Student: The target is a CdiI immunity protein domain-containing protein from Morganellaceae: MAPIMRKNQLKQQKEKDQVADMNENIKLRLLENKDDLIEGTFCYSLFEESIFCPDLMTEFVEIAEFFLSYNNDLEIKQLLEWIISCVEQCFSSHHDENDYYHIKNYSIDIESKWENIWKPKLNYLLDIKGN

The starting nanobody, numbered sequentially along its chain, is: DVQLVESGGGLVQAGGSLRLSCAASGFTFSDYSMYWGRQAPGKGREWVSGIIYAIGRKYYADSVKGRFTISRDNAKNTLYLQMNNLKPEDTALYYCARYEFGVGGDDYWGQGTQVTVSS

This is the structural model for those sequences.
Amino acid sequence: MAPIMRKNQLKQQKEKDQVADMNENIKLRLLENKDDLIEGTFCYSLFEESIFCPDLMTEFVEIAEFFLSYNNDLEIKQLLEWIISCVEQCFSSHHDENDYYHIKNYSIDIESKWENIWKPKLNYLLDIKGN
Amino acid sequence: DVQLVESGGGLVQAGGSLRLSCAASGFTFSDYSMYWGRQAPGKGREWVSGIIYAIGRKYYADSVKGRFTISRDNAKNTLYLQMNNLKPEDTALYYCARYEFGVGGDDYWGQGTQVTVSS
């Protein structure tokens, strides 16, 4: 005999689906960074064009906070961890005289904003509840 | 002093349109992302639409997508919401807000402007 959903469980599922639908465009925008072939994302700019785009990092941080404030989403938190690791590697490669990779628009101001503004905000988002 | 003053609300019949404005002062308007929220009587606050300051990308709740358009004029320090094809369920107090990182929804808010859509 197949399980039968109770009316209250169905109502709760509908309410959760409505909240998830409101945030779907934001999650999809965040996840576009996983595919470094999608132009107009922070990761495409940094990995494929060697340009650290402050405006795209700002957008990423803000919509990530909006999304994670309402959704404890492991996939998005893993994306944040991955982006932090990749950006750290890009700066490390930029400063390595023997590495071919260099950030074309590098400046001390950009790296300072990464260290003091964007990275701390991303780390904060990894720690917001629930856990 | 941060101030956000909404206007443009009113009574309108279903299918009608309204344009809301939010006049901002006391901060560098162009440096902040902004959004519209609403609260219907007896219900919680609902996020409606937002615009990112740096690139101008616009986001909408699914319930208003295709009917509402957010915009801003940085020279006039003003945020707008064009509301078309209004429905009775759009009846609410509409407020603009300045986005603040890390405050968990305690952004700066205006007092709001009432929109009432009659059937």

Tutor: Every structure here, like every gain, loss or tie, is a computational estimate rather than a measurement.

Student: Rate the binder change A54G: helps, hurts, or neutral?

Tutor: It hurts, by prediction. In the starting design, A54 in CDR2 rests against the target's D55 and T58, while the variant has no reliable bound model. Glycine removes the methyl group and loosens the backbone, and either could account for the loss. The start remains the incumbent, our best design so far.

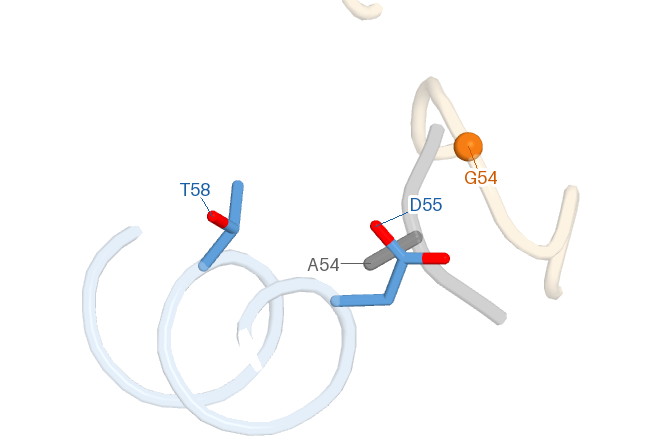
A54G beside the target's D55 and T58, with the old side chain gray, the new one orange and target residues blue. Throughout, dashed lines are the polar contacts of just the one model drawn; some don't hold up in repeat predictions, and the text doesn't count them.

Student: Evaluate how G102E affects this binder compared with the incumbent.

Tutor: It is predicted to match the incumbent, which stays. G102 in CDR3 hydrogen-bonds through its backbone to the target's E65, whereas the glutamate only grazes the target's K121. The binder shifts: its F101 loses some contacts, while its W47, I52 and Y59 gain others. These may roughly cancel.

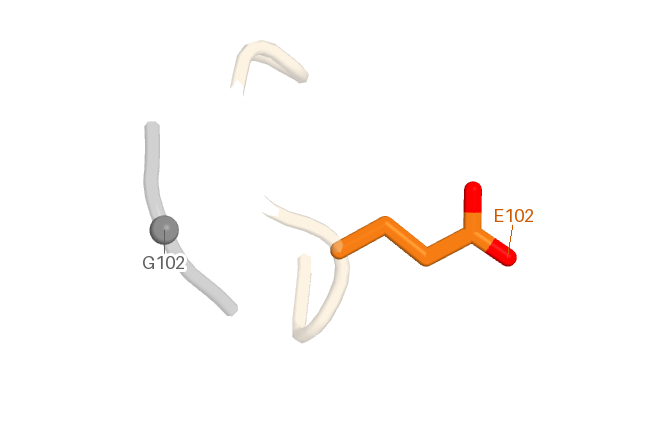
G102E, with the old binder laid onto the new pose.

Student: Is it true, as my colleague thinks, that the R57T variant binds more poorly than the incumbent?

Tutor: Yes, the prediction agrees. R57 in CDR2 forms a salt bridge with the target's E59, although it also lies near the target's positive R29. Short, neutral threonine can keep neither interaction, and the variant cannot be placed with confidence. The bridge seems to be worth more than the repulsion costs.

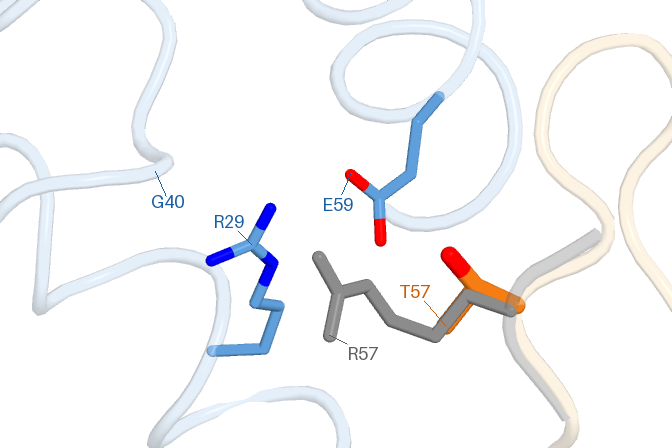
R57T laid onto the earlier pose, with the target's R29, G40 and E59.

Student: We are deciding which designs to keep, so should R57P/G102V bind worse than the incumbent?

Tutor: Yes, it is expected to bind worse, and no dependable pose emerges. Proline gives up the salt bridge to the target's E59 and constrains the backbone. Valine may disturb the loop where the binder's G102 bonds to the target's E65. Their shares cannot be separated.

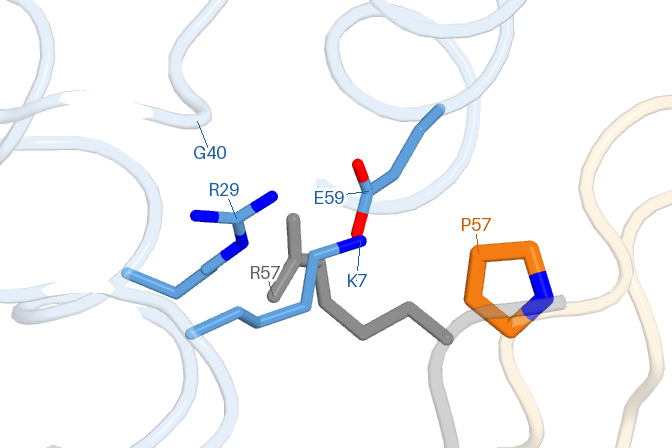
R57P with the target's K7, R29, G40 and E59.

Student: Is the I52V/F101V variant a poorer binder than the incumbent?

Tutor: Yes, it is modelled as far poorer. I52 in CDR2 lies against the target's E59, and F101 in CDR3 spreads over the target's V61, E65, K121, Y124 and L125. Shrinking both plausibly removes too much packing, but without a trustworthy structure that is only an inference.

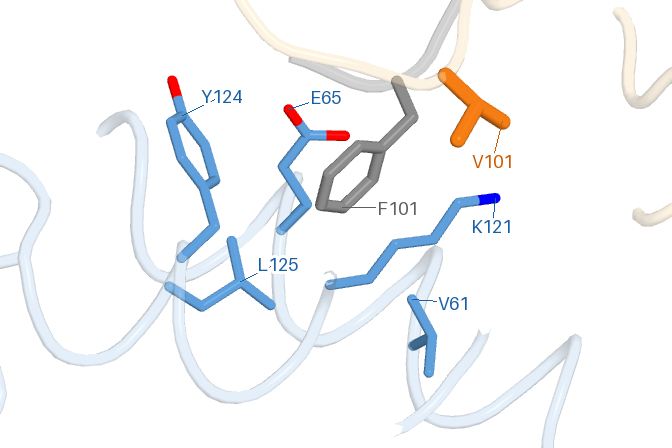
F101V laid onto the earlier pose, with the target's V61, E65, K121, Y124 and L125.

Student: Is binding impaired by S33K/G102M?

Tutor: Yes, predicted binding is severely impaired. S33 in CDR1 hydrogen-bonds to the target's E62, as the binder's G102 backbone does to the target's E65. Lysine might seem a natural partner for glutamate, but it may be too long for a space that fits serine. The variant's placement is uncertain, and methionine could share the blame.

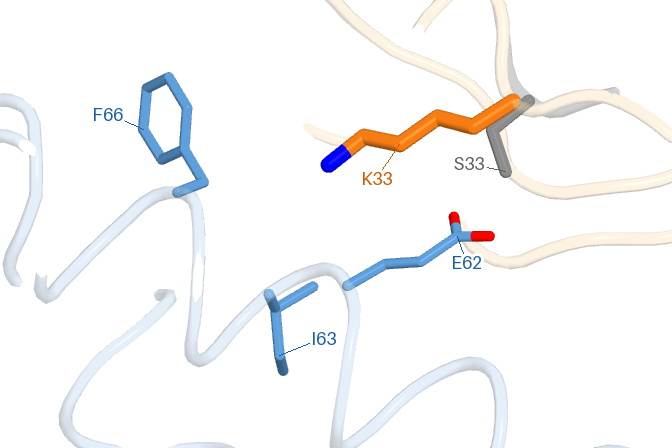
S33K laid onto the earlier pose, with the target's E62, I63 and F66.

Student: How would you rate I52N: helpful, harmful, or neutral?

Tutor: Very harmful, as computed. Isoleucine offers a nonpolar surface to the target's E59, whose side chain has a hydrocarbon stem as well as a charge. Asparagine yields no convincing complex, perhaps because its polar amide gives up water without finding good partners.

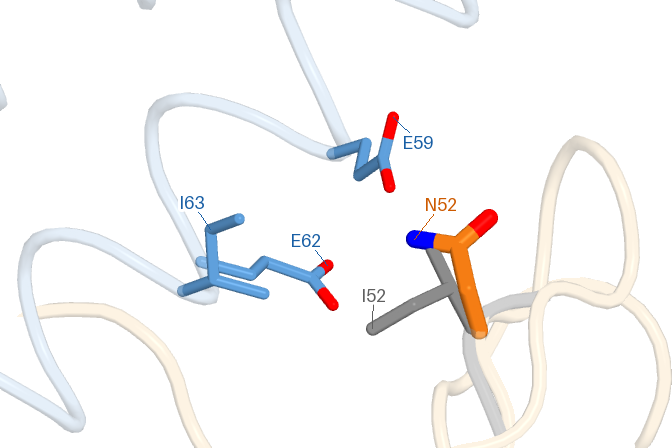
I52N laid onto the earlier pose, with the target's E59, E62 and I63.

Student: Evaluate I52Y against the incumbent.

Tutor: It is predicted to underperform by a wide margin. Where isoleucine fits against the target's E59, tyrosine brings a large, rigid ring, and again no clear pose results. Taken with asparagine, this suggests that the position is sensitive to both size and polarity.

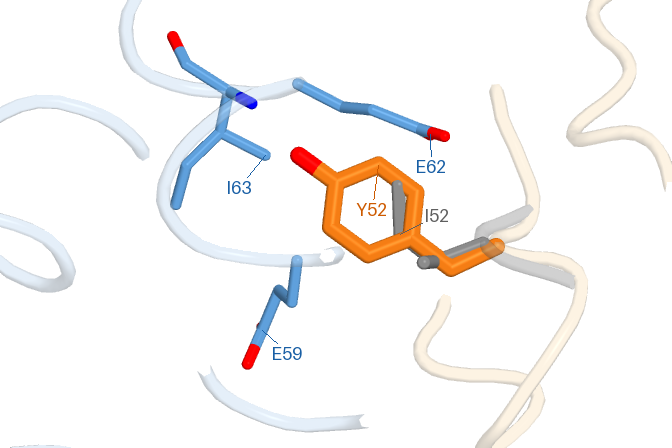
I52Y laid onto the earlier pose, with the target's E59, E62 and I63.

Student: My colleague thinks Y99R/F101I binds more poorly than the incumbent. Is that true?

Tutor: Yes, far more poorly in the prediction. Y99 in CDR3 leans on the target's E62 and hydrogen-bonds to its E65. Arginine complements their charge but may not reproduce that fit, while isoleucine replaces the binder ring that reaches the target's Y124 and L125. No reliable structure shows what either new residue does. The start is still the incumbent.

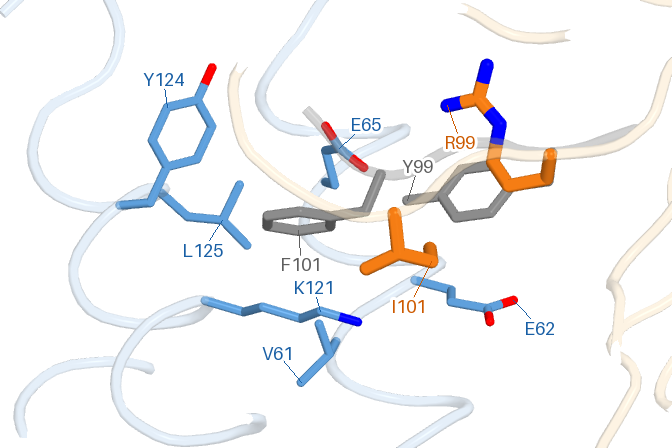
Y99R/F101I laid onto the earlier pose, with the target's V61, E62, E65, K121, Y124 and L125.

Student: As we choose what to keep, should F101I/D107F bind worse than the incumbent?

Tutor: No, it is expected to bind better, and it becomes the incumbent. The binder's I101 keeps none of the phenylalanine's steady contacts. Further along CDR3, however, F107 meets the target's F66, where aspartate had no lasting partner.

The pose shifts too. The binder's Y35 reaches the target's M22, its Y60 backbone bonds to the target's N25, and its G104 takes over from G102 in bonding to the target's E65. The aromatic pairing may favor this arrangement, though neither change is tested alone. Evidently the ring at binder position 101 is dispensable in this setting.

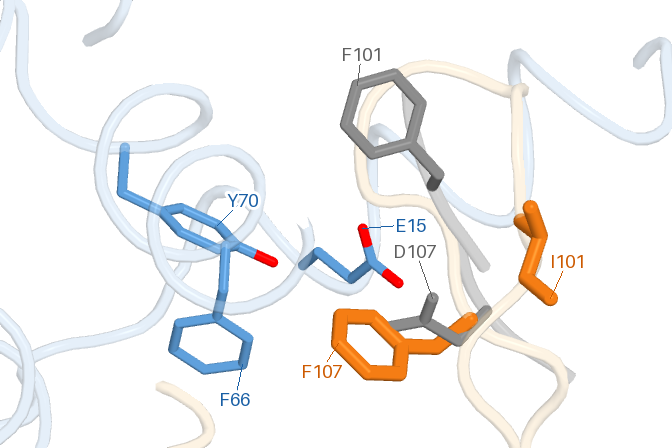
F101I/D107F, with the old binder laid onto the new pose and the target's E15, F66 and Y70.

Student: Is the I55T variant a poorer binder than this new incumbent?

Tutor: No, it is modelled as a far better binder, and the change is carried forward. I55 in CDR2 touches the target's D55 and E59; threonine keeps both and adds the target's L56. Elsewhere, the binder's I52 gains the target's I63, and its A61 gains the target's D21. A smaller side chain with a hydroxyl probably suits this acidic patch better than pure hydrocarbon.

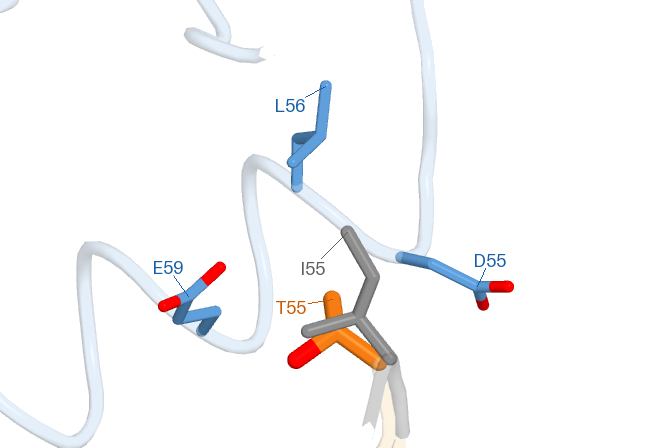
I55T with the target's D55, L56 and E59.

Student: Is binding impaired by Y35Q?

Tutor: Yes, it is predicted to be impaired. Y35 in CDR1 sits against the target's M22 and F66 and hydrogen-bonds to its E62. Glutamine retains only the F66 contact. The binder moves and finds some new packing, but loses backbone bonds to the target's N25 and E65. Tyrosine's combination of ring and hydroxyl seems to help hold the pose.

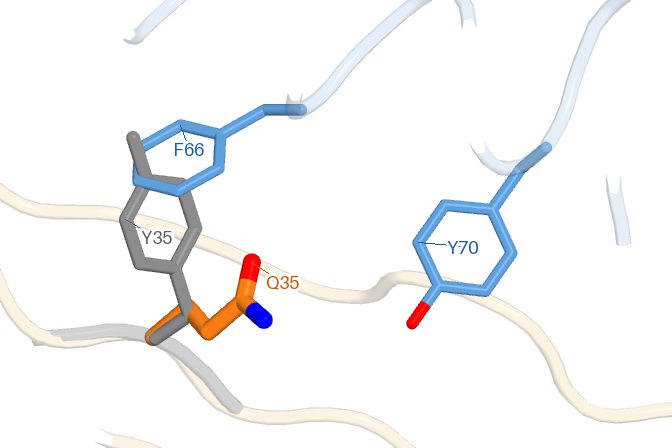
Y35Q, with the old binder laid onto the new pose and the target's F66 and Y70.

Student: Rate Y59F/G105L: helps, hurts, or neutral?

Tutor: It helps, by prediction, and both changes join the incumbent. In CDR2, F59 gives up tyrosine's hydrogen bond to the target's E59, but keeps the target's M22, I26, R29 and I63 and adds N25. In CDR3, L105 preserves the backbone bond to the target's E65 and lays its side chain across the target's E65, F66, S69 and Y70. The binder's A61 loses the target's D21. The added packing plausibly outweighs these losses, but the credit belongs to the pair.

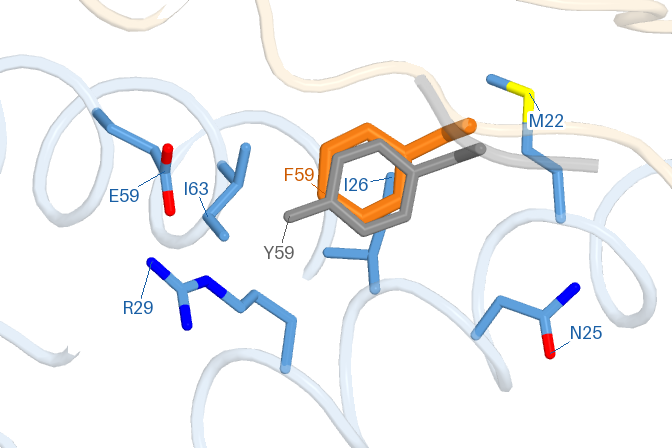
Y59F with the target's M22, N25, I26, R29, E59 and I63.

Student: Evaluate how Y35A/F59Y compares with the incumbent.

Tutor: It is computed to fall far short. Alanine loses the binder's Y35 contacts with the target's M22, E62 and F66. The restored Y59 regains its bond to the target's E59 but leaves the target's M22, N25 and R29. As the pose shifts, hydrogen bonds from the binder's W47 and D62 also disappear. Losing Y35 is a plausible cause, given Y35Q, though this variant does not isolate it.

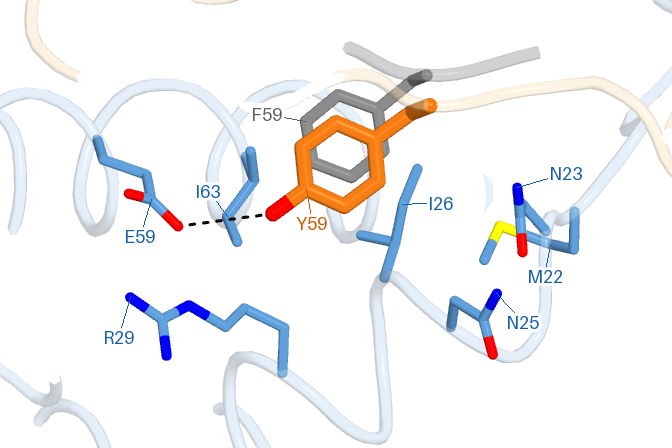
F59Y with the target's M22, N23, N25, I26, R29, E59 and I63.

Student: Is my colleague right that I52F/V103N binds more poorly than the incumbent?

Tutor: Yes, predicted binding is far weaker. The binder's F52 keeps the target's I63 but trades its E59 for E62. V103 in CDR3 rests on the target's Y124, whereas asparagine merely brushes the target's E65 and K121. The binder's Y35, T55 and R57 also lose packing. Crowding by the ring would fit the I52Y result, but losing valine's contact may matter too.

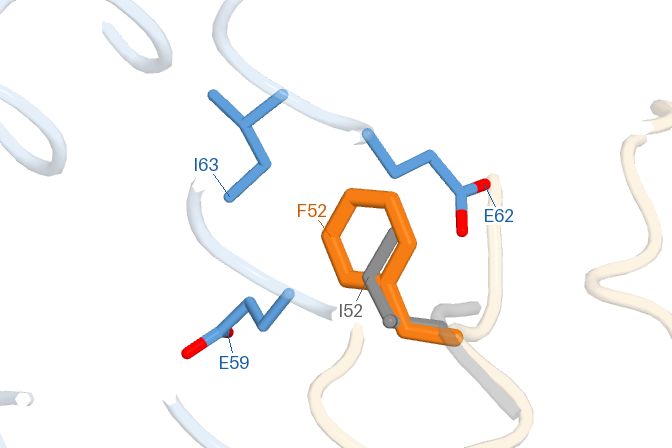
I52F with the target's E59, E62 and I63.

Student: Which design ranks best overall?

Tutor: The one carrying I55T/Y59F/F101I/G105L/D107F. It is predicted to bind far better than the start, with a confidently modelled interface: DVQLVESGGGLVQAGGSLRLSCAASGFTFSDYSMYWGRQAPGKGREWVSGIIYATGRKFYADSVKGRFTISRDNAKNTLYLQMNNLKPEDTALYYCARYEIGVGLDFYWGQGTQVTVSS

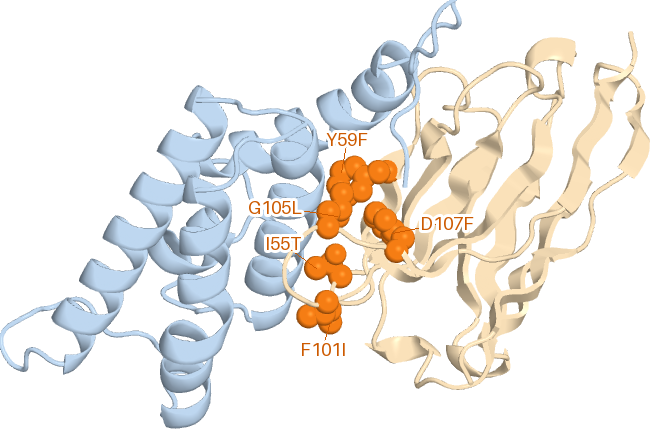
The whole final complex, with the target pale blue, the binder pale orange and side chains that differ from the start as orange spheres.

Student: What does this target want from a binder?

Tutor: Along the target's acidic helix, the predictions favor well-fitted polar partners. The binder's T55 and R57 engage the target's E59, its S33 and Y35 bond to the target's E62, and its Y99 and the L105 backbone bond to the target's E65.

They also favor nonpolar packing alongside those bonds. The binder's Y35, W47, L105 and F107 gather around the target's F66, its F59 covers the target's M22, I26 and I63, and its I52 fits against the target's E59 and I63.

They disfavor a polar or aromatic replacement at binder position 52, glycine at 54, and the loss of R57 or Y35. Variants adding positive charge at binder position 33 or 99 also fare badly, though only tried with a second change, which suggests that charge cannot substitute for fit.